# Mutating an antibody against a Curtobacterium SseB domain protein

The target is the SseB protein N-terminal domain-containing protein from Curtobacterium.

Target sequence (possibly a single domain): MTNRTGQTVSGWIYEIDPAYDPAGEVPPTAILGAWERGPDGRPAGAFRANPNYVQSPVARMAEVADDEFVTLLAGLSRGEVRPDEFVAAFRLLEFDVFGPASAGFYVLDAEGDRPRRLQAFSSAPHHADIEADFRTVSGSALVDVAANGIALEVNPHPLGTALLPAALFVPATPRA

Starting antibody Fv, numbered sequentially along each chain: VH: EVQLQQSGTVLARPGTSVKMSCKASGYSFLAHTMHWVKQRPGQGLEWIGSILNIIGAINYKQKFKGKAKLTAVTSASTAYMEVNSLTNEDSAVYYCTRDTLRIAMDYWGQGTLVTVSA VL: DIQMTQTTSSLSASLGDRVTIGCRASQDIGKYLNWYQQKPDGAVRLLIYYASKLQSGVPSRFSGSGSGTHFSLTISNLEQEDIGTYFCHQDLTPISTFGSGTKLEIK

The predicted pose of the binder on its target:
């Protein structure tokens, strides 16, 4: 996934984590580093890394496989995709989940500040290192599960994950 | 609200050093460049150098290399400048000023007056 | 280093006048040119950044123009509070440079 640019600080050009809108407020941990602005106004010299950078789940997922879900999630994170648009697009995607079809869905119990959740993978590369049985389900099936108060943990990873709260998938109340 | 509070007036003897401070508040100190600017009596503004801690970048105007030393304590949101081997030419008001993403030096400290006399 | 030249060191004008202050860079700096006002008490504030963008809280009678090597600051309808010294500044690269300043006095 290509990092975002457009932030400059007195002759420096920042690279910004793809989960963040470069025109908005960007925390120091979302800055990958900077290039010097050269005499022609373009990045020059060696990239100077920010040792305080904390890679977002979006950026990590994109390094593994920048699939349709990762693109959609990045858009939601930056405010380019509304929650209702996200859910509609999510329904049209396919995901891999644990277990054979006969077993139904495996729902993990709440643990600490982590809610009851179902783990899913947006494409095969995201579970390539996991030795388990997987099956493909529709995003629509996952939305139906989430509507019953179960969060969706997509592309779980020890260094951080995309935890989609169940509330994201509850339909909005129609207005009069 | 952004504020830059500089340390007080210094009366110093030639050949000594002075270390002055600039305490910042109201913004992300780590990710914004702090600049230091010299102004002698009746003279213009002269850029000394800058520090951008997030990438470990310190830059000096050539004439101030070895003369001025810029540091910062990020946990205290405080930038420092030390000027060594003081002479009469170092008698000046010294400003700290930050820049911001996409905007130039938008906030300035009140200045620190340094007077060097025998 | 990039040299910034303000050939006019001082000027006098009357209230209500239109004043233009020039600044020239020793090389093409695009629009990486800023203008500052220093009041007689020493306080400095940013007026214009990126050649022509007005800083928040600065009166609209201030305007900037130019790109490349030639730049100007214009003050329309001069007011008493505009007394001070005006500096141009380049921030194209990490080594920045100020012009020598133009002192503005009002008769």
């Amino acid at each position: 996934m290509t990092n975002r640019t457009g932030q400059t600080v007195s002759g420096w050009i920042y690279e910004i984590d793809p989960a963040y809108d470069p025109a908005g407020e960007v925390p120091p941990t979302a800055i990958l580093g900077a290039w010097e602005r050269g005499p022609d106004g373009r990045p020059a010299g060696a990239f100077r890394a920010n040792p305080n950078y904390v890679q977002s789940p979006v950026a990590r997922m994109a390094e593994v496989a920048d699939d349709e879900f990762v693109t959609l999630l990045a858009g939601l994170s930056r405010g380019e995709v509304r929650p209702d648009e996200f859910v509609a697009a999510f329904r049209l995607l396919e995901f891999d989940v644990f277990g054979p079809a006969s077993a139904g869905f495996y729902v993990l119990d709440a643990e600490g500040d982590r809610p009851r959740r179902l783990q899913a993978f947006s494409s095969a590369p995201h579970h390539a290192d996991i030795e388990a049985d997987f099956r493909t389900v529709s995003g629509s099936a996952l939305v139906d599960v989430a509507a019953n108060g179960i969060a969706l943990e997509v592309n779980p990873h020890p260094l951080g994950t995309a935890l989609l709260p169940a509330a994201l998938f509850v339909p909005a109340t129609p207005r009069a | 609200e952004v504020q830059l509070q500089q340390s007080g007036t210094v009366l110093a003897r030639p050949g000594t050093s002075v270390k002055m401070s600039c305490k910042a508040s109201g913004y992300s100190f780590l990710a914004h460049t702090m600049h230091w600017v010299k102004q002698r009596p009746g003279q213009g503004l002269e850029w000394i150098g800058s520090i951008l801690n997030i990438i470990g970048a310190i830059n000096y105007k050539q004439k101030f290399k070895g003369k001025a030393k810029l540091t910062a304590v990020t946990s205290a949101s405080t930038a420092y400048m030390e000027v060594n081997s003081l002479t009469n030419e170092d008698s000046a008001v010294y400003y700290c000023t930050r820049d911001t993403l996409r905007i130039a030096m938008d906030y300035w400290g009140q200045g620190t007056l340094v007077t060097v006399s025998a | 280093d990039i040299q910034m030249t303000q050939t006019t060191s001082s000027l006098s004008a009357s209230l209500g006048d239109r004043v233009t202050i020039g600044c020239r860079a020793s090389q093409d700096i695009g629009k990486y040119l800023n203008w500052y006002q220093q009041k007689p008490d020493g306080a400095v504030r940013l007026l214009i950044y990126y050649a022509s963008k007005l800083q928040s809280g600065v009166p609209s009678r201030f305007s900037g123009s130019g790109s490349g090597t030639h730049f100007s600051l214009t003050i329309s309808n001069l007011e008493q509070e505009d007394i001070g010294t005006y500096f141009c500044h380049q921030d194209l690269t990490p080594i920045s440079t100020f012009g020598s300043g133009t002192k503005l006095e009002i008769k």

Every structure and outcome here is predicted by computation, and none has been measured.

## Heavy-chain L to V at position 52, light-chain L to N at position 92

What happens when one leucine shrinks and another turns polar?

Result: The design is inferior to the start by the score. Heavy-chain V52 still rests against target W12. Light-chain N92 keeps the backbone hydrogen bond to target R37 but loses leucine's packing against R37 and P39. That loss may matter, though either mutation could be responsible.

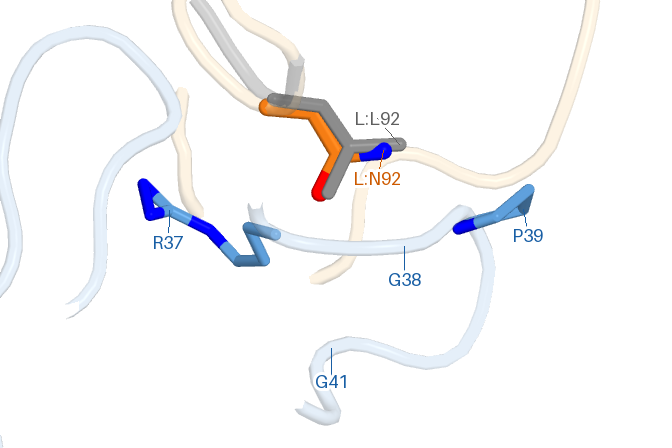
Light-chain L to N at position 92, with the old side chain gray, the new one orange, and target residues including R37 and P39 blue. Here and below, any dashes link polar atoms that lie close in one sampled model; only those that persist from model to model count as bonds in the text.

## Light-chain T to N at position 93

Can one small polar residue replace another in CDR-L3?

Result: By the score, this design is inferior to the start. Threonine only grazes target S10, G11 and R37 to P39, yet with asparagine the antibody cannot be placed reliably. Such faint contacts do not explain the decline.

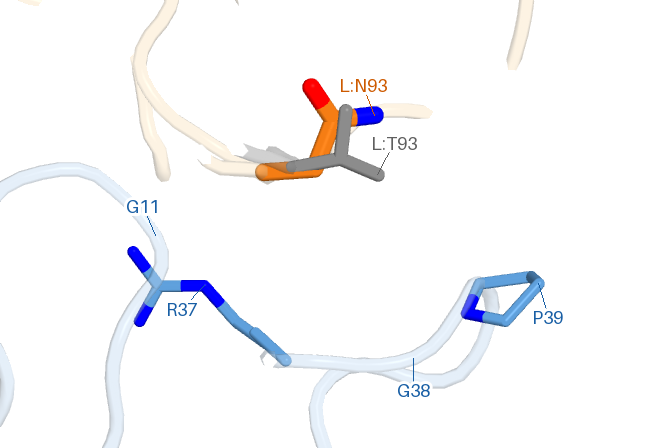
Light-chain T to N at position 93, beside target G11, R37, G38 and P39.

## Heavy-chain T to S at position 33

Does removing a methyl group from CDR-H1 matter?

Result: The design is about level with the start by the score, and the mutation is not kept. Threonine has no consistent target contact and serine only brushes target S10, so little seems to be at stake.

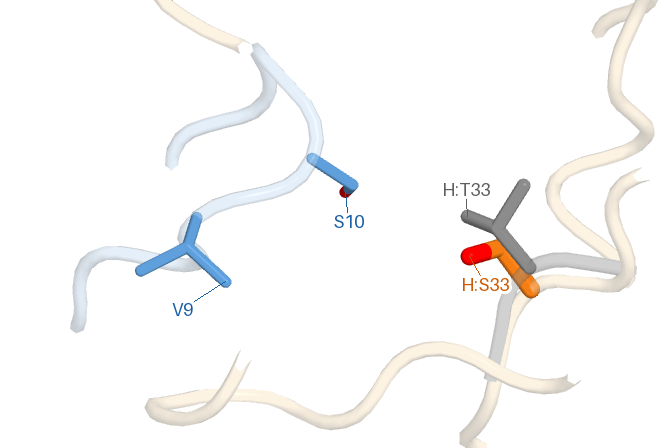
Heavy-chain T to S at position 33, near target V9 and S10.

## Heavy-chain L to M at position 52, light-chain Q to Y at position 27

How does a flexible side chain in CDR-H2 combine with a ring in CDR-L1?

Result: The pair is far inferior to the start by the score. Originally, heavy-chain L52 lies against target W12 and light-chain Q27 skims target P39. The new design has no dependable pose, and the two effects cannot be separated.

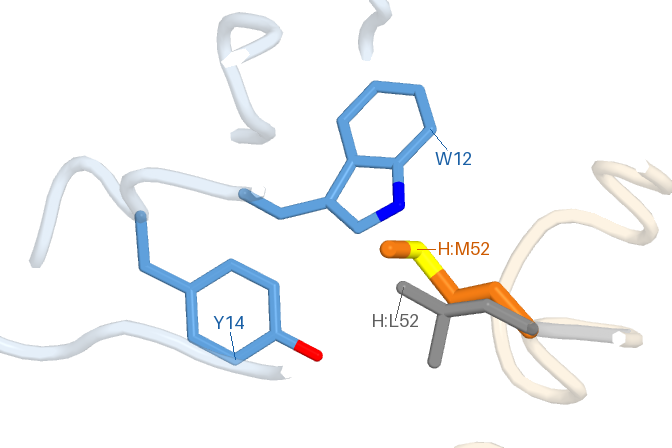
Heavy-chain L to M at position 52, overlaid on the earlier pose near target W12 and Y14.

## Heavy-chain I to L at position 54 and D to E at position 99

What comes of moving a hydrophobic branch and lengthening an acid?

Result: This design is superior by the score, and both mutations carry forward. Heavy-chain L54 touches target P28, I31 and N50, as isoleucine does. Heavy-chain E99 gives up aspartate's hydrogen bond to target S10 but lies against both V9 and S10.

Elsewhere, heavy-chain L101 gains a backbone-to-backbone hydrogen bond with target V9, and light-chain Y50 bonds to target Q7, while light-chain D91 loses its bond to target R37. A closer fit along the target's Q7 to S10 loop may explain the gain, but neither mutation is tested alone.

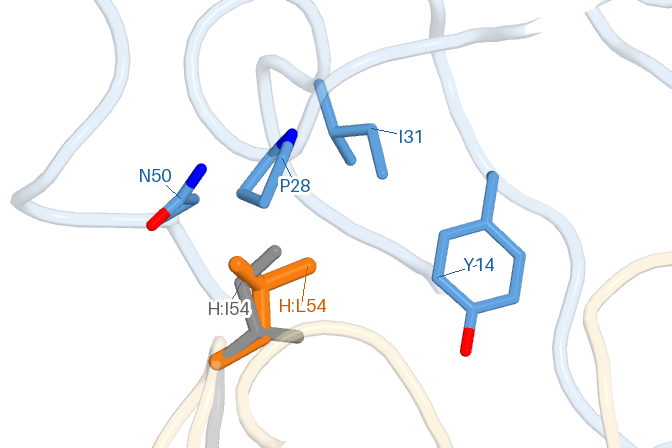
Heavy-chain I to L at position 54, among target Y14, P28, I31 and N50.

## Heavy-chain L to G at position 54

What if this CDR-H2 position has no side chain?

Result: Glycine is far inferior to the best design so far by the score. It has nothing to lay against target P28, I31 and N50, and no reliable pose emerges. Lost hydrophobic packing is a likely cause, perhaps along with a looser loop.

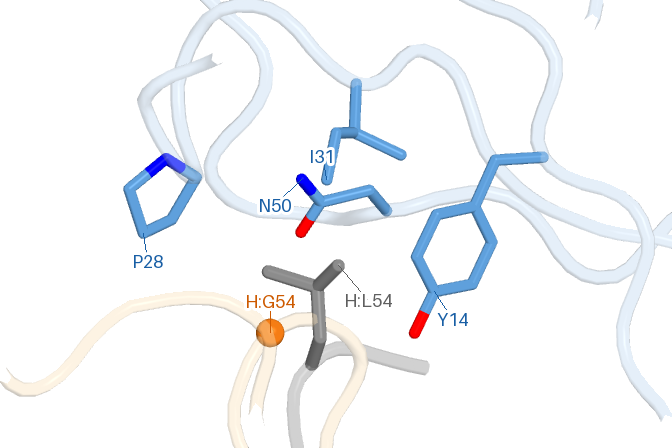
Heavy-chain L to G at position 54, with target Y14, P28, I31 and N50.

## Heavy-chain L to R at position 52 and L to T at position 101

How do charged and polar replacements for two leucines fare?

Result: By the score, the design is far inferior. Beforehand, heavy-chain L52 meets target W12, and heavy-chain L101 meets target T8 and Y14. Afterward the pose is uncertain. Either mutation could spoil the packing against those aromatic rings.

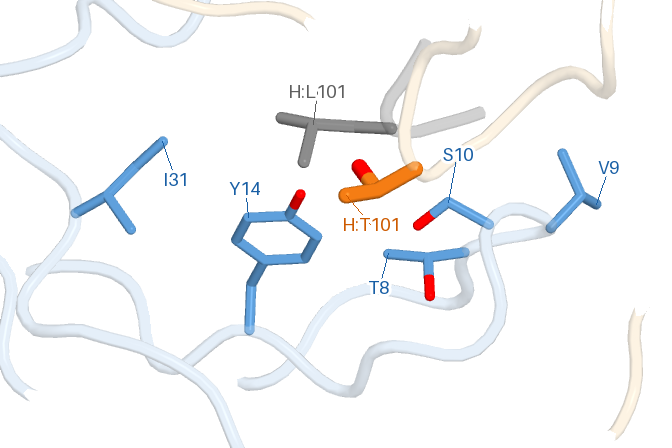
Heavy-chain L to T at position 101, overlaid on the earlier pose near target T8, V9 and Y14.

## Light-chain L to G at position 92

Can glycine stand in for a residue that bonds through its backbone?

Result: The mutation leaves the design far inferior by the score. Besides its backbone hydrogen bond, leucine presses against target R37 and P39, and without it the antibody finds no convincing placement. The side chain probably matters, which also fits the earlier asparagine design.

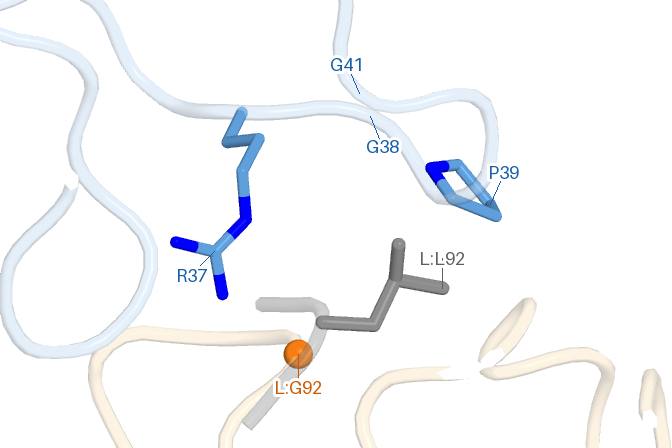
Light-chain L to G at position 92, beside target R37, G38, P39 and G41.

## Heavy-chain L to R at position 101, light-chain G to Y at position 30

What do larger side chains do in CDR-H3 and CDR-L1?

Result: Superior by the score, this becomes the best design so far, and both mutations stay. Heavy-chain L101 touches target T8 and Y14 and bonds to the V9 backbone. Arginine keeps Y14, reaches target I16 and V26, and hydrogen-bonds to the backbone of P22 and G24. Its long stem can pack while its tip donates bonds to carbonyls.

Light-chain Y30 rests on target D40 and bonds to its backbone, where glycine has no lasting contact. Heavy-chain R102 also gains a salt bridge with target E25, while light-chain Y50 loses target Q7. Either mutation, or both, may drive the gain.

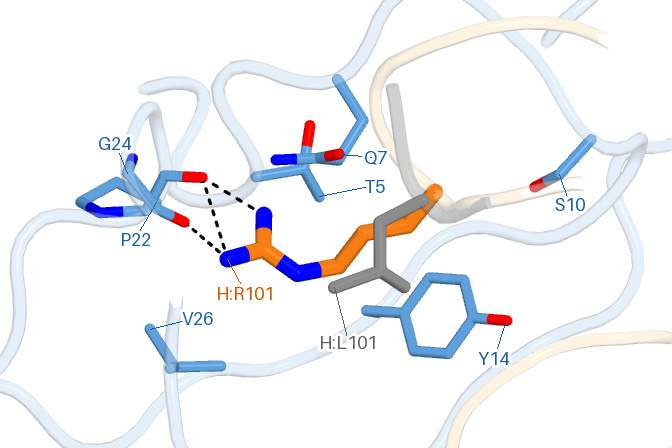
Heavy-chain L to R at position 101, with target Y14, P22, G24 and V26.

## Heavy-chain L to I at position 30

Does the branch point matter in CDR-H1?

Result: Isoleucine is inferior by the score. Both residues touch target P28, but heavy-chain R101 now loses target I16, and heavy-chain R102 loses target G24 and E25. Although heavy-chain L54 picks up target Y14, a shifted fit at CDR-H3 may outweigh that.

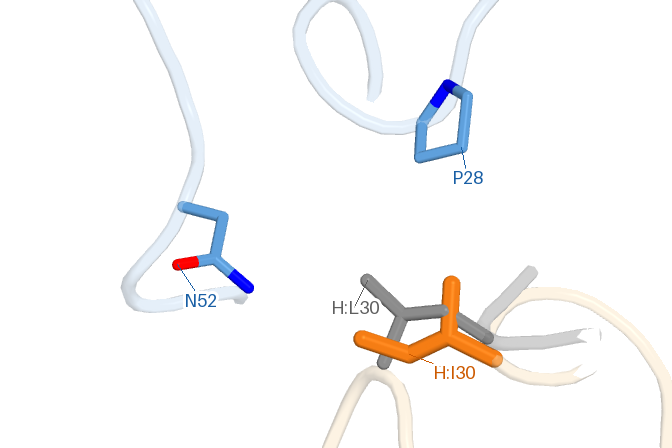
Heavy-chain L to I at position 30, near target P28 and N52.

## Heavy-chain L to F at position 30 and L to P at position 52

What follows when two leucines give way to rings?

Result: This design is far inferior by the score. Heavy-chain L30 sits against target P28, and heavy-chain L52 against target W12 and Y14, whereas the mutant has no trustworthy pose. Proline may distort CDR-H2, though phenylalanine could contribute too.

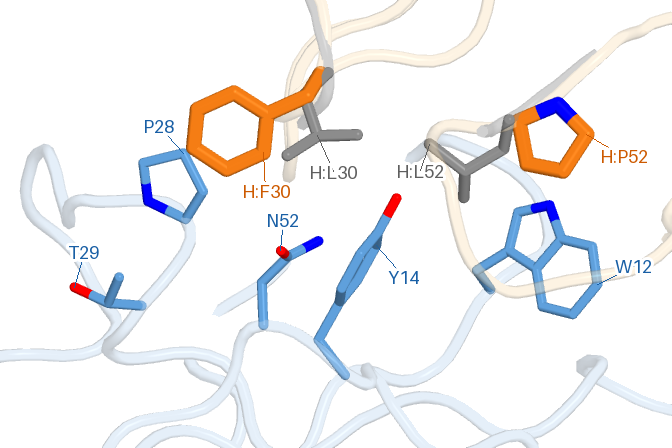
Heavy-chain L to F at position 30 and L to P at position 52, overlaid on the earlier pose near target W12, Y14 and P28.

## Heavy-chain G to S at position 56 and I to M at position 103

How much do two residues at the interface's edge count?

Result: Together the mutations are far inferior by the score. Heavy-chain S56 turns a glancing contact with target R48 into a backbone hydrogen bond, while heavy-chain M103 loses a faint touch on target V9. Elsewhere, bonds to target Y14 and S10 appear, and some packing on P28, N50 and I16 disappears. These trades do not clearly explain so large a drop.

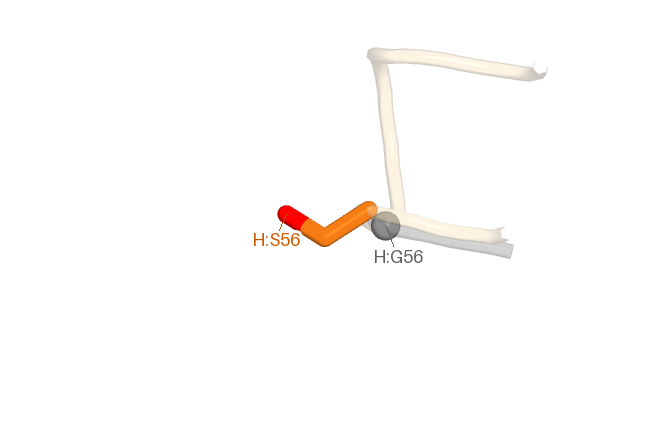
Heavy-chain G to S at position 56, with no target residue close enough to draw.

## Heavy-chain L to F at position 52

Does an aromatic side chain suit the target's aromatic pair?

Result: By the score, phenylalanine is far inferior. Leucine touches both target W12 and Y14, but phenylalanine keeps only Y14. Heavy-chain I55 also loses target N50, and the salt bridge to target E25 breaks. The ring is probably the wrong size or shape for this spot.

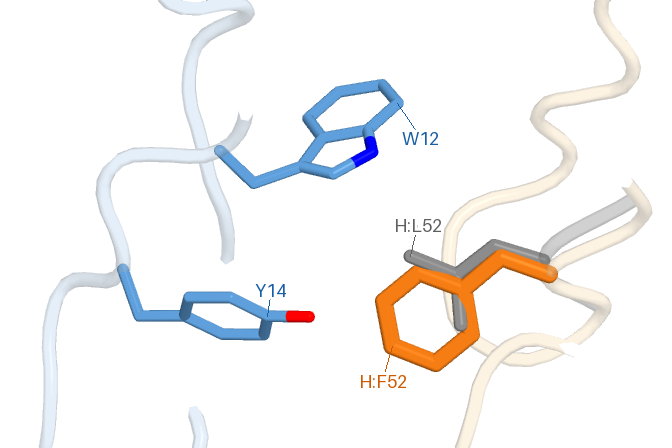
Heavy-chain L to F at position 52, beside target W12 and Y14.

## Heavy-chain L to F at position 54 and N to H at position 59

What about rings farther along CDR-H2?

Result: The design roughly ties the best design so far by the score, and neither mutation is kept. Heavy-chain F54 retains target I31 and N50 and trades P28 for Y14 and G33. Heavy-chain H59 settles against target W12 and E36, which asparagine only grazes, and hydrogen-bonds to E36. Added contacts need not bring a net gain.

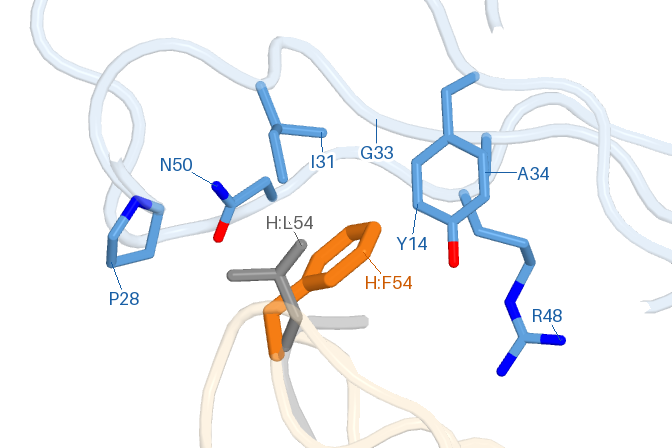
Heavy-chain L to F at position 54, among target Y14, P28, I31, G33 and N50.

## Light-chain Q to H at position 55

What does exchanging polar residues in CDR-L2 do?

Result: Histidine is superior by the score and carries forward. Neither residue touches the target consistently, but light-chain Y50 regains its packing against target Q7. An indirect effect on the loop is possible, though the contacts do not establish it.

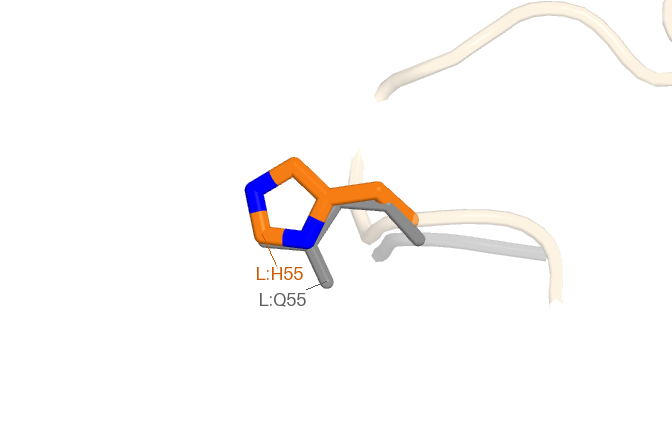
Light-chain Q to H at position 55, with no target residue close enough to draw.

## Heavy-chain L to E at position 54 and G to I at position 56

How does CDR-H2 respond to added charge and bulk?

Result: The combination is far inferior by the score. Beforehand, heavy-chain L54 covers target P28, I31 and N50, and heavy-chain G56 brushes target R48. Afterward no pose is reliable. Glutamate may suit that largely nonpolar patch poorly, or the loop may need glycine's flexibility.

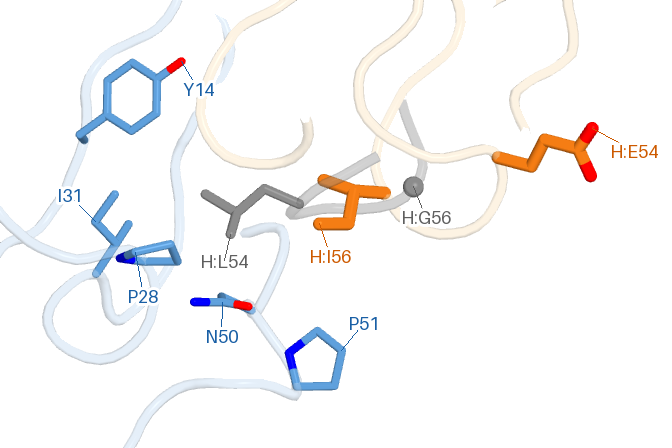
Heavy-chain L to E at position 54 and G to I at position 56, overlaid on the earlier pose near target P28, I31 and N50.

## Heavy-chain L to Y at position 54 and A to E at position 104

What does tyrosine in CDR-H2 do alongside an acid in CDR-H3?

Result: By the score, this design is far inferior. It replaces the leucine on target P28, I31 and N50 and an alanine that skims target V9, and its placement is uncertain. Since phenylalanine is tolerated at heavy-chain position 54 in another pairing, tyrosine's hydroxyl or the new charge seems a likelier cause than the ring.

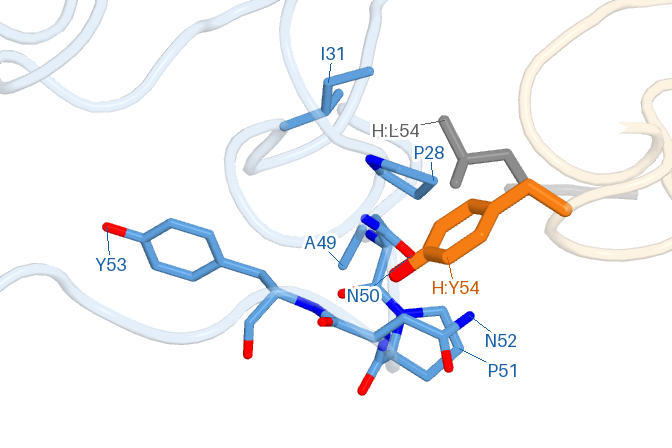
Heavy-chain L to Y at position 54, overlaid on the earlier pose near target P28, I31 and N50.

## What the predictions favor

The best design overall carries heavy-chain I to L at position 54, D to E at position 99 and L to R at position 101, with light-chain G to Y at position 30 and Q to H at position 55. It is far superior to the start by the score, and its interface is predicted with moderate confidence.

Final sequence: VH: EVQLQQSGTVLARPGTSVKMSCKASGYSFLAHTMHWVKQRPGQGLEWIGSILNLIGAINYKQKFKGKAKLTAVTSASTAYMEVNSLTNEDSAVYYCTRETRRIAMDYWGQGTLVTVSA VL: DIQMTQTTSSLSASLGDRVTIGCRASQDIYKYLNWYQQKPDGAVRLLIYYASKLHSGVPSRFSGSGSGTHFSLTISNLEQEDIGTYFCHQDLTPISTFGSGTKLEIK

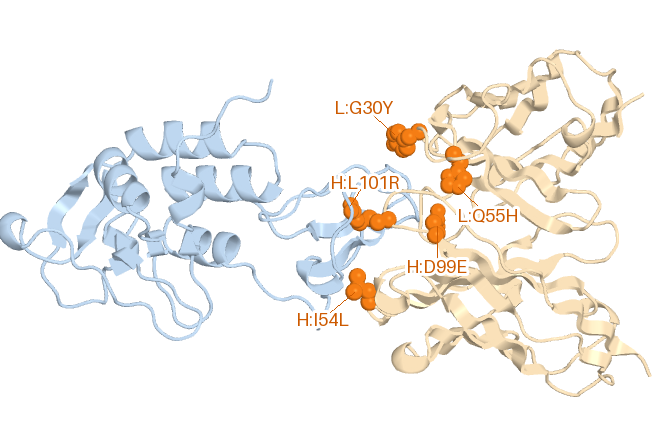
The whole final complex, with the target pale blue, the binder pale orange, and side chains that differ from the start as orange spheres.

The predictions favor a hydrophobic CDR-H2. Heavy-chain L52 fits against target W12 and Y14, with heavy-chain I55 and A57 covering target W12 and R48. Heavy-chain position 54 suits a sizeable nonpolar side chain against target I31 and N50.

Around this patch, they favor side chains that both pack and hydrogen-bond. Heavy-chain R101 lies on target Y14 and I16 and reaches the P22 and G24 backbone, while heavy-chain E99 rests on target S10. Light-chain Y30, Y32 and Y50 engage target D40, R37 and Q7 respectively. Light-chain L92 supplies nonpolar bulk against target R37 and P39, and light-chain H55 is favored without steady contact.

They disfavor glycine at heavy-chain position 54 or light-chain position 92, isoleucine at heavy-chain position 30, and asparagine at light-chain position 93. Every design that replaces heavy-chain L52 or G56 is also inferior, although only phenylalanine at position 52 is tested alone. On this target, preserving well-fitted hydrophobic packing appears to count for more than simply adding contacts.